Q: How does a binder hold a surface where greasy leucines lie among charged and polar side chains? It has to cover the hydrocarbon without stranding the polar groups away from water. Here the target is a DUF3597 domain-containing protein from Pseudomonadota, and the binder is a nanobody.

Target sequence: MDVVGKLEDLAARHPEKLNWKTSIVDLLKLLDLDSSPQARKELAGELGCPPEKMGDSAQMNTWLHKAVLQKLAENGGNVPPELLH

Starting nanobody: QVQLQESGGGLVQAGGSLRLSCAASGRGVRYMAFGWYRQAPGKEREFVATISPYGRTNYADSVKGRFTISRDNAKNTVYLQMNSLKPEDTAVYYCAAVYIYTWVIGGEFDEDKSYWGQGTQVTVSS

Predicted starting complex, target first:
Amino acid sequence: MDVVGKLEDLAARHPEKLNWKTSIVDLLKLLDLDSSPQARKELAGELGCPPEKMGDSAQMNTWLHKAVLQKLAENGGNVPPELLH
Amino acid sequence: QVQLQESGGGLVQAGGSLRLSCAASGRGVRYMAFGWYRQAPGKEREFVATISPYGRTNYADSVKGRFTISRDNAKNTVYLQMNSLKPEDTAVYYCAAVYIYTWVIGGEFDEDKSYWGQGTQVTVSS
Repeated sequence: MDVVGKLEDLAARHPEKLNWKTSIVDLLKLLDLDSSPQARKELAGELGCPPEKMGDSAQMNTWLHKAVLQKLAENGGNVPPELLH
Repeated sequence: QVQLQESGGGLVQAGGSLRLSCAASGRGVRYMAFGWYRQAPGKEREFVATISPYGRTNYADSVKGRFTISRDNAKNTVYLQMNSLKPEDTAVYYCAAVYIYTWVIGGEFDEDKSYWGQGTQVTVSS
């Protein structure tokens, strides 16, 4: 199953306009996960975010966005490399 | 590793109610979506309901309005309240779980990417 196609379908039906390809907050909303700062920090830790990135929200968010998309690609299908950086 | 244990199945008369439970244990259960699926003898397994970590639910049309899925995150337990039961609801009911960040919401759980319980029998008689 094409992960990008499914995510685009979910985004089209979502009441908010979500920039999930570039924003971790919007990606988590699309996945129906808590997207608050504390929740992102907890998930980043669970997924193995390096400690040096945990102290800078921009670095943590960038890492986390890639990590979540990588998990989706590993288990749900094909994700274009440009989204994974 | 995640383990799921269903309970609450049994024999009930048509029009009656039954509540199934699914106790979950393991790493990261709070990030999992849960679902109930059912399989009658000689039929393919069919989707019944799902609930996301934040509580968003979806239902099959055949059970909408009669079944309610819920979760108690403090107990890591998922419930399926089944009201107005019909003989066609007779099946083995399976609890299923998948990490939400590995599953695209709106699709059925892939068997090989999900955790499954052993199932609990529900029999509805007239």

A: The effects that follow, structures and outcomes alike, are computed predictions and may not match real binding. Each variant changes one binder residue and is compared with the working design, the best so far.

Q: Binder R27 lies in CDR1, the first binding loop, with no assignable contacts because the starting design has no reliable pose. Does R27K help, hurt, or do neither?

A: Neither, as predicted. Lysine keeps the positive charge and the placement stays uncertain, so the start remains the working design.

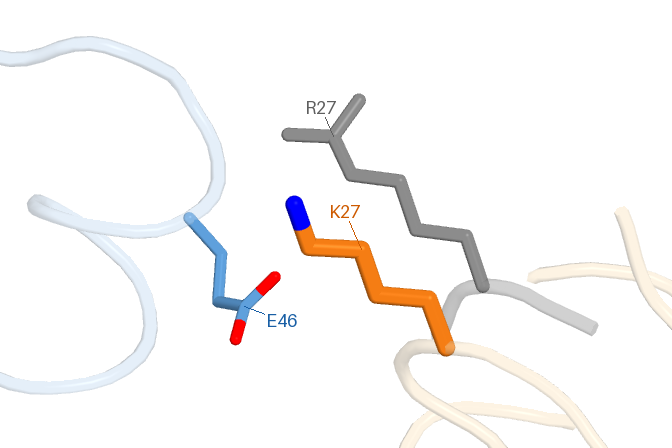
R27K near target E46, with the old side chain in gray, the new one in orange and target residues in blue. In every panel, a dashed line is a polar contact in that particular model; only those that persist from model to model count as bonds in the text.

Q: Binder Y99, in CDR3, likewise has no contacts to go on. With Y99S, would the nanobody hold the target more firmly?

A: Yes, far more firmly in the prediction, and Y99S is carried forward. The complex now has a credible pose, with serine just grazing target N75. Since it touches so little, the gain may come from removing a bulky ring that obstructs the fit.

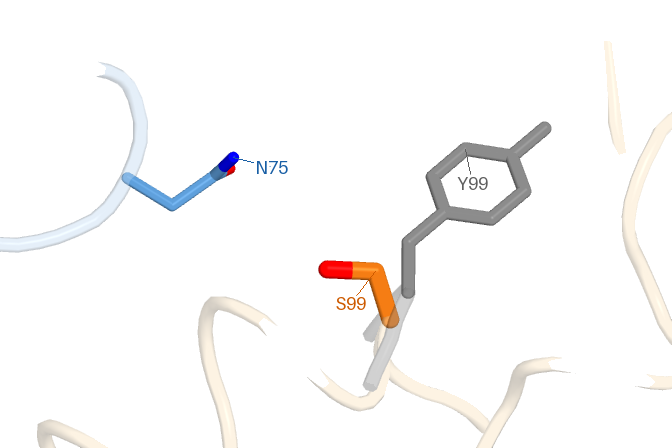
Y99S beside target N75.

Q: In this pose, binder R27 rests against target E46, forms a salt bridge with it and hydrogen-bonds to its backbone. Is R27N positive, negative or null for affinity?

A: Null is the expectation, so arginine stays. Asparagine makes no lasting contact, while the backbone of binder R56 gains a hydrogen bond to target D32. The salt bridge seems dispensable, or its loss is offset.

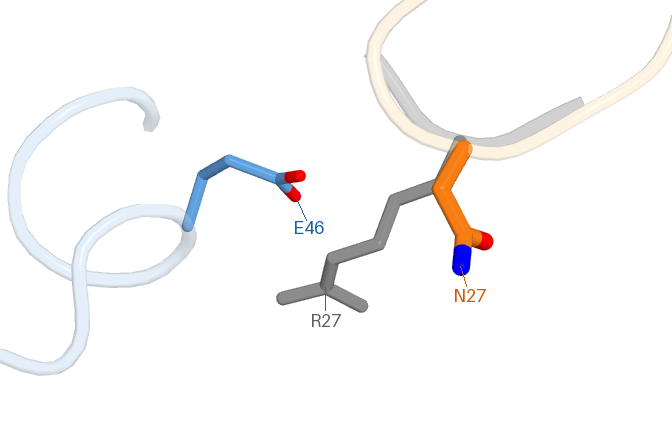
R27N with target E46.

Q: Binder V104, in CDR3, sits against target L31. Does V104D outperform the working design?

A: No, it is predicted to underperform. Aspartate only brushes target K6, and binder I105 shifts from target L72 and G76 to L10 and L31. A carboxylate probably pays too much for shedding water beside leucines.

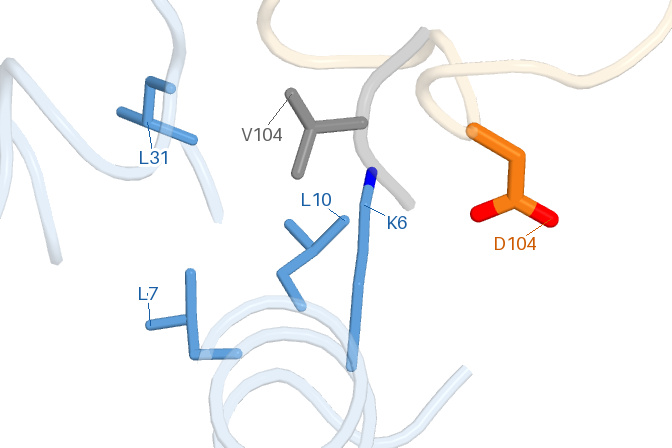
V104D among target K6, L7, L10 and L31.

Q: Binder I100, also in CDR3, leans on target L33. How would you describe the impact of I100E?

A: Strongly negative for predicted binding. The nanobody can no longer be placed with confidence, so no new contacts can be read. The likely cause is a charge forced onto a hydrophobic patch.

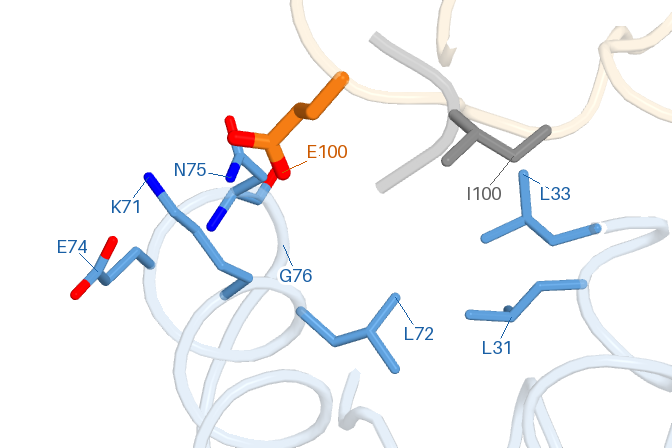
I100E laid onto the earlier design's pose, with target residues including L31, L33, L72 and N75.

Q: Binder P53, in CDR2, also touches target L33. Does P53V make the nanobody stick better?

A: No, modelled binding gets worse. Valine still meets that leucine, but target D32 loses its packing with binder S52 and its backbone-to-backbone hydrogen bond with binder Y54. New hydrogen bonds, from binder G28 to target E46 and binder Y54 to target D34, apparently fail to compensate.

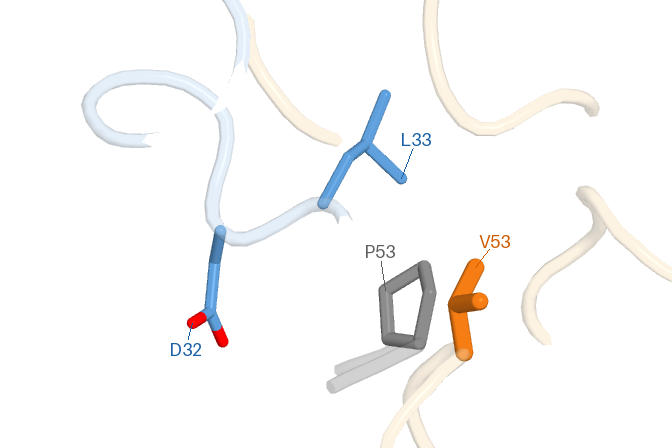
P53V beside target D32 and L33.

Q: Take the same proline against target L33 and rate P53S: helps, hurts or neutral?

A: It hurts, by the prediction. Serine scarcely reaches the leucine, and the same contacts with target D32 disappear. That shared loss suggests proline's rigid ring shapes the loop for its neighbours.

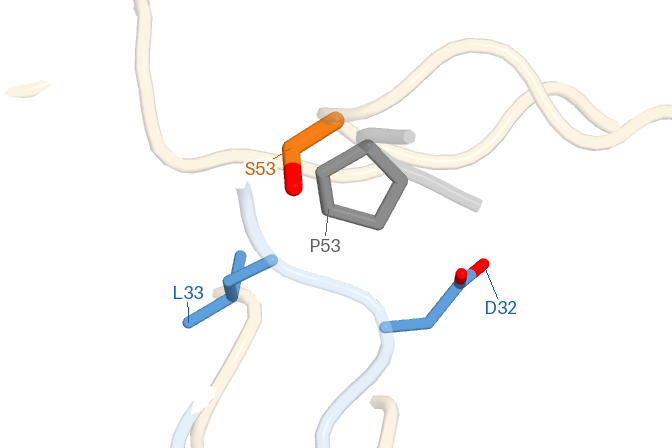
P53S beside target D32 and L33.

Q: Binder G106, in CDR3, has no consistent contact with the target. Would G106R give a firmer hold?

A: Yes, a much firmer one is predicted, and G106R joins the working design. Arginine only skims target N75. Elsewhere, binder V104 gains target L72 and the binder R56 backbone bonds to target D32, while binder Y101 leaves target N75. Replacing flexible glycine may steady the loop, though arginine's own contact hardly explains so large a gain.

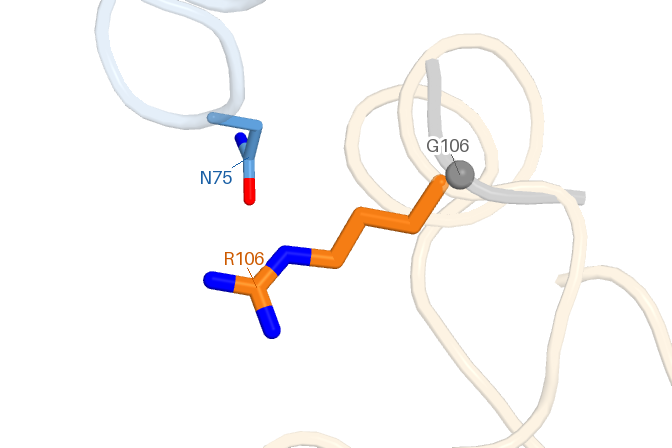
G106R near target N75.

Q: Binder T102, in CDR3, hydrogen-bonds to target N75. Is T102D positive, negative or null for affinity?

A: Negative, as computed. Aspartate still lies against the asparagine, but the hydrogen bond is gone. Threonine's neutral hydroxyl, able both to donate and to accept, probably suits that amide better.

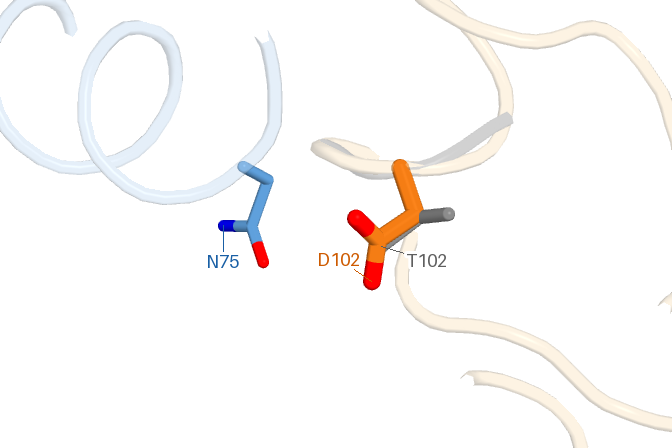
T102D with target N75.

Q: Binder V104 now contacts target L31 and L72. Is it fair to say that V104L beats the working design?

A: No, its predicted binding falls far short. Leucine meets target L10 and L31. Binder R27 gains packing with target E46, but binder Y54 and R56 lose backbone hydrogen bonds to target D32, and Y54 slips off target L33. The longer side chain may displace the nanobody enough to disturb CDR2.

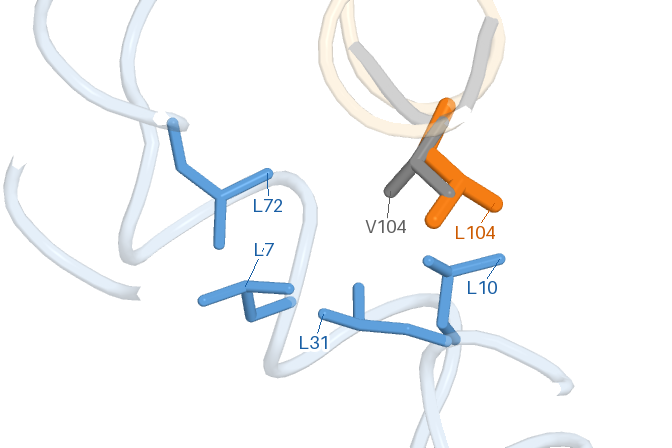
V104L among target L7, L10, L31 and L72.

Q: Binder Y31, in CDR1, lies against target L43 and E46. What is the impact of Y31R?

A: Negative, according to the model. Arginine contacts target L33 and L43 and forms a salt bridge with E46. However, binder R56 loses its salt bridge and backbone hydrogen bond to target D32, and binder Y54 loses target L33. The new ion pair seems a poor trade for the ring and those contacts.

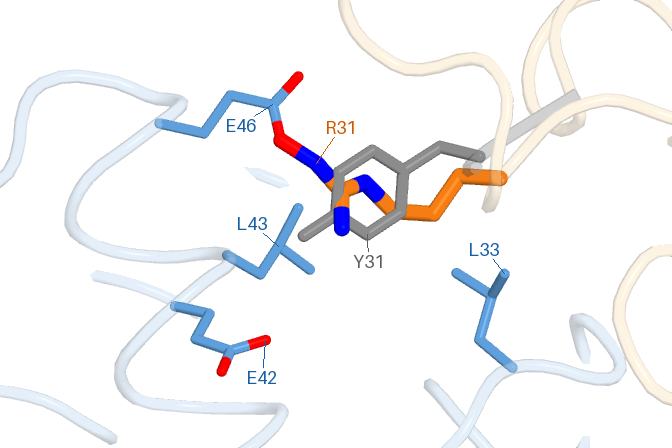
Y31R with target L33, E42, L43 and E46.

Q: Binder S52, in CDR2, touches target D32 and hydrogen-bonds to it. Does S52E make the nanobody stick better?

A: Yes, predicted binding improves, and S52E is kept. Glutamate sits against target D32, putting like charges close together, and binder R56 loses its salt bridge there. Binder Y101 gains contact with target L31, which may help, but the contacts do not really explain the improvement.

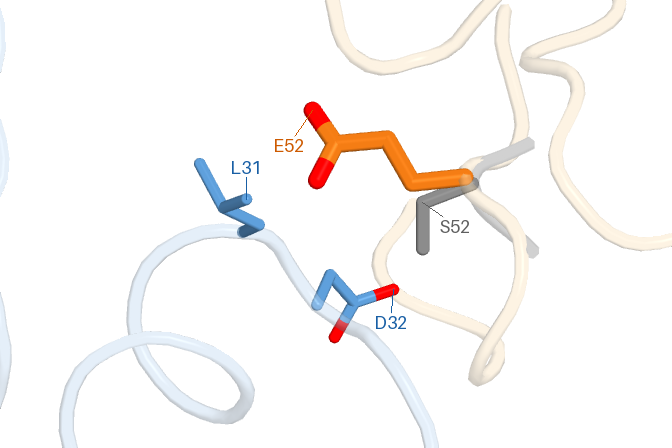
S52E beside target L31 and D32.

Q: Binder Y31 still rests on target L43 and E46. Does Y31F help, hurt or make no difference?

A: It is expected to hurt. Phenylalanine touches the same residues, so the contacts leave this unexplained. Together with Y31R, it suggests that both ring and hydroxyl matter.

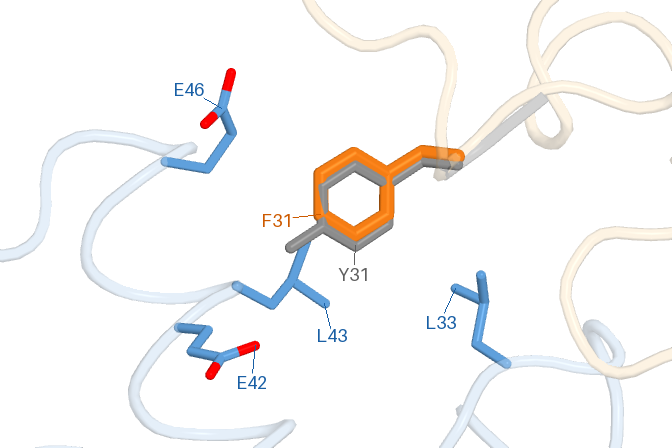
Y31F with target L33, E42, L43 and E46.

Q: Binder E52 presses against the similarly charged target D32. With E52T, would the hold be firmer?

A: No, it is modelled as less firm. Threonine touches target D32 and hydrogen-bonds to it, yet binder Y54 and G55 lose backbone hydrogen bonds to that aspartate, and binder V104 loses target L10. The direct bond may come at the expense of the surrounding network.

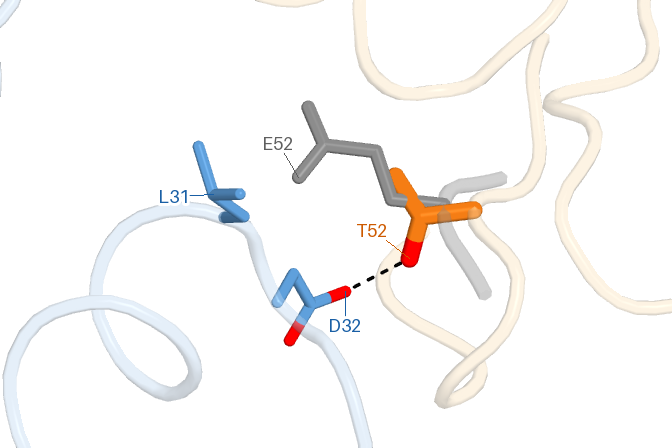
E52T beside target L31 and D32.

Q: Binder Y101, in CDR3, spans target L31, K71 and L72. Rate Y101T as positive, negative or null.

A: Negative for predicted affinity. Threonine keeps target K71 and L72 and adds a hydrogen bond to N75, but misses L31, while binder V104 loses target L72. A small side chain probably cannot cover the hydrophobic surface that the ring does.

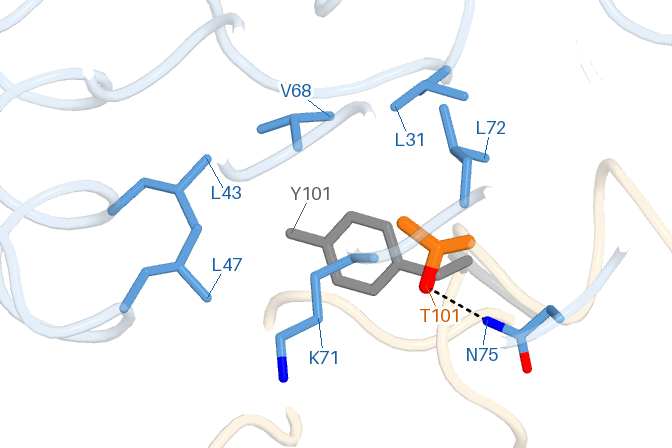
Y101T among target residues including L31, K71, L72 and N75.

Q: Back at binder E52, with its carboxylate next to target D32, does E52R outperform the working design?

A: No, it underperforms in the prediction. Arginine touches the aspartate without forming a salt bridge, and binder R56 loses its packing there. Perhaps the two arginines crowd each other, since opposite charges need suitable geometry to pair.

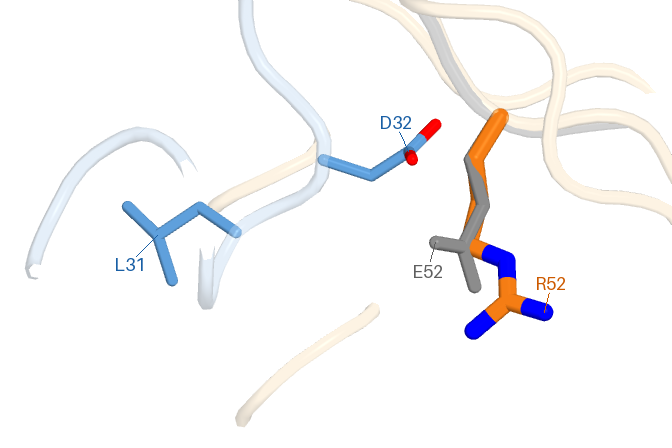
E52R beside target L31 and D32.

Q: Binder R56, in CDR2, hydrogen-bonds to the backbone of target L30, lies against target D32 and bonds to it through its own backbone. How would you describe the impact of R56T?

A: Negative, the prediction says. Threonine keeps the backbone bond to target D32 and adds one from its side chain, but loses the packing and the link to target L30. Arginine's reach is probably what is missed.

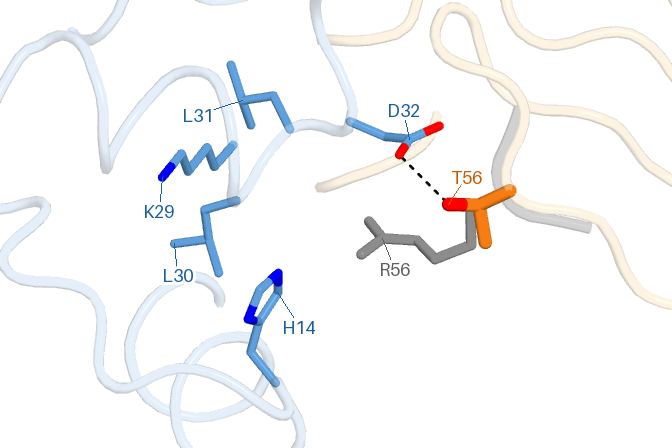
R56T with target H14, K29, L30, L31 and D32.

Q: Which design ranks best overall?

A: The one carrying S52E/Y99S/G106R. It is predicted to bind far better than the start, with a confidently modelled interface.

Final nanobody: QVQLQESGGGLVQAGGSLRLSCAASGRGVRYMAFGWYRQAPGKEREFVATIEPYGRTNYADSVKGRFTISRDNAKNTVYLQMNSLKPEDTAVYYCAAVSIYTWVIRGEFDEDKSYWGQGTQVTVSS

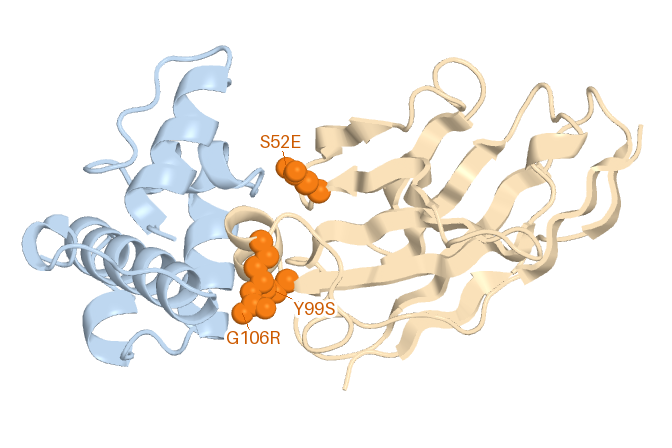
The whole final complex, with the target in pale blue, the binder in pale orange and the S52E/Y99S/G106R side chains as orange spheres.

Q: What does this target want from a binder?

A: The predictions favor closely fitted hydrophobic side chains in CDR3. Binder I100, Y101 and V104 together cover target L10, L31, L33 and L72, while binder I105 reaches target V3, K6, L72, N75 and G76. Around that core, they prefer a small serine at binder position 99, arginine over glycine at 106, and threonine at 102 to bond with target N75.

In CDR2, they favor backbone hydrogen bonds from binder Y54, G55 and R56 to target D32, with proline at 53, a long arginine at 56 and, for unclear reasons, glutamate at 52. In CDR1, they prefer tyrosine at 31 against target L43 and E46. Binder R30 and R27 pair with target E42 and E46 respectively, though position 27 appears tolerant.

They disfavor acidic side chains at binder positions 100, 102 and 104, extra bulk at 104, and a small threonine in place of the ring at 101. They also argue against adding a single hydrogen bond or salt bridge at the cost of leucine packing or the backbone network around target D32.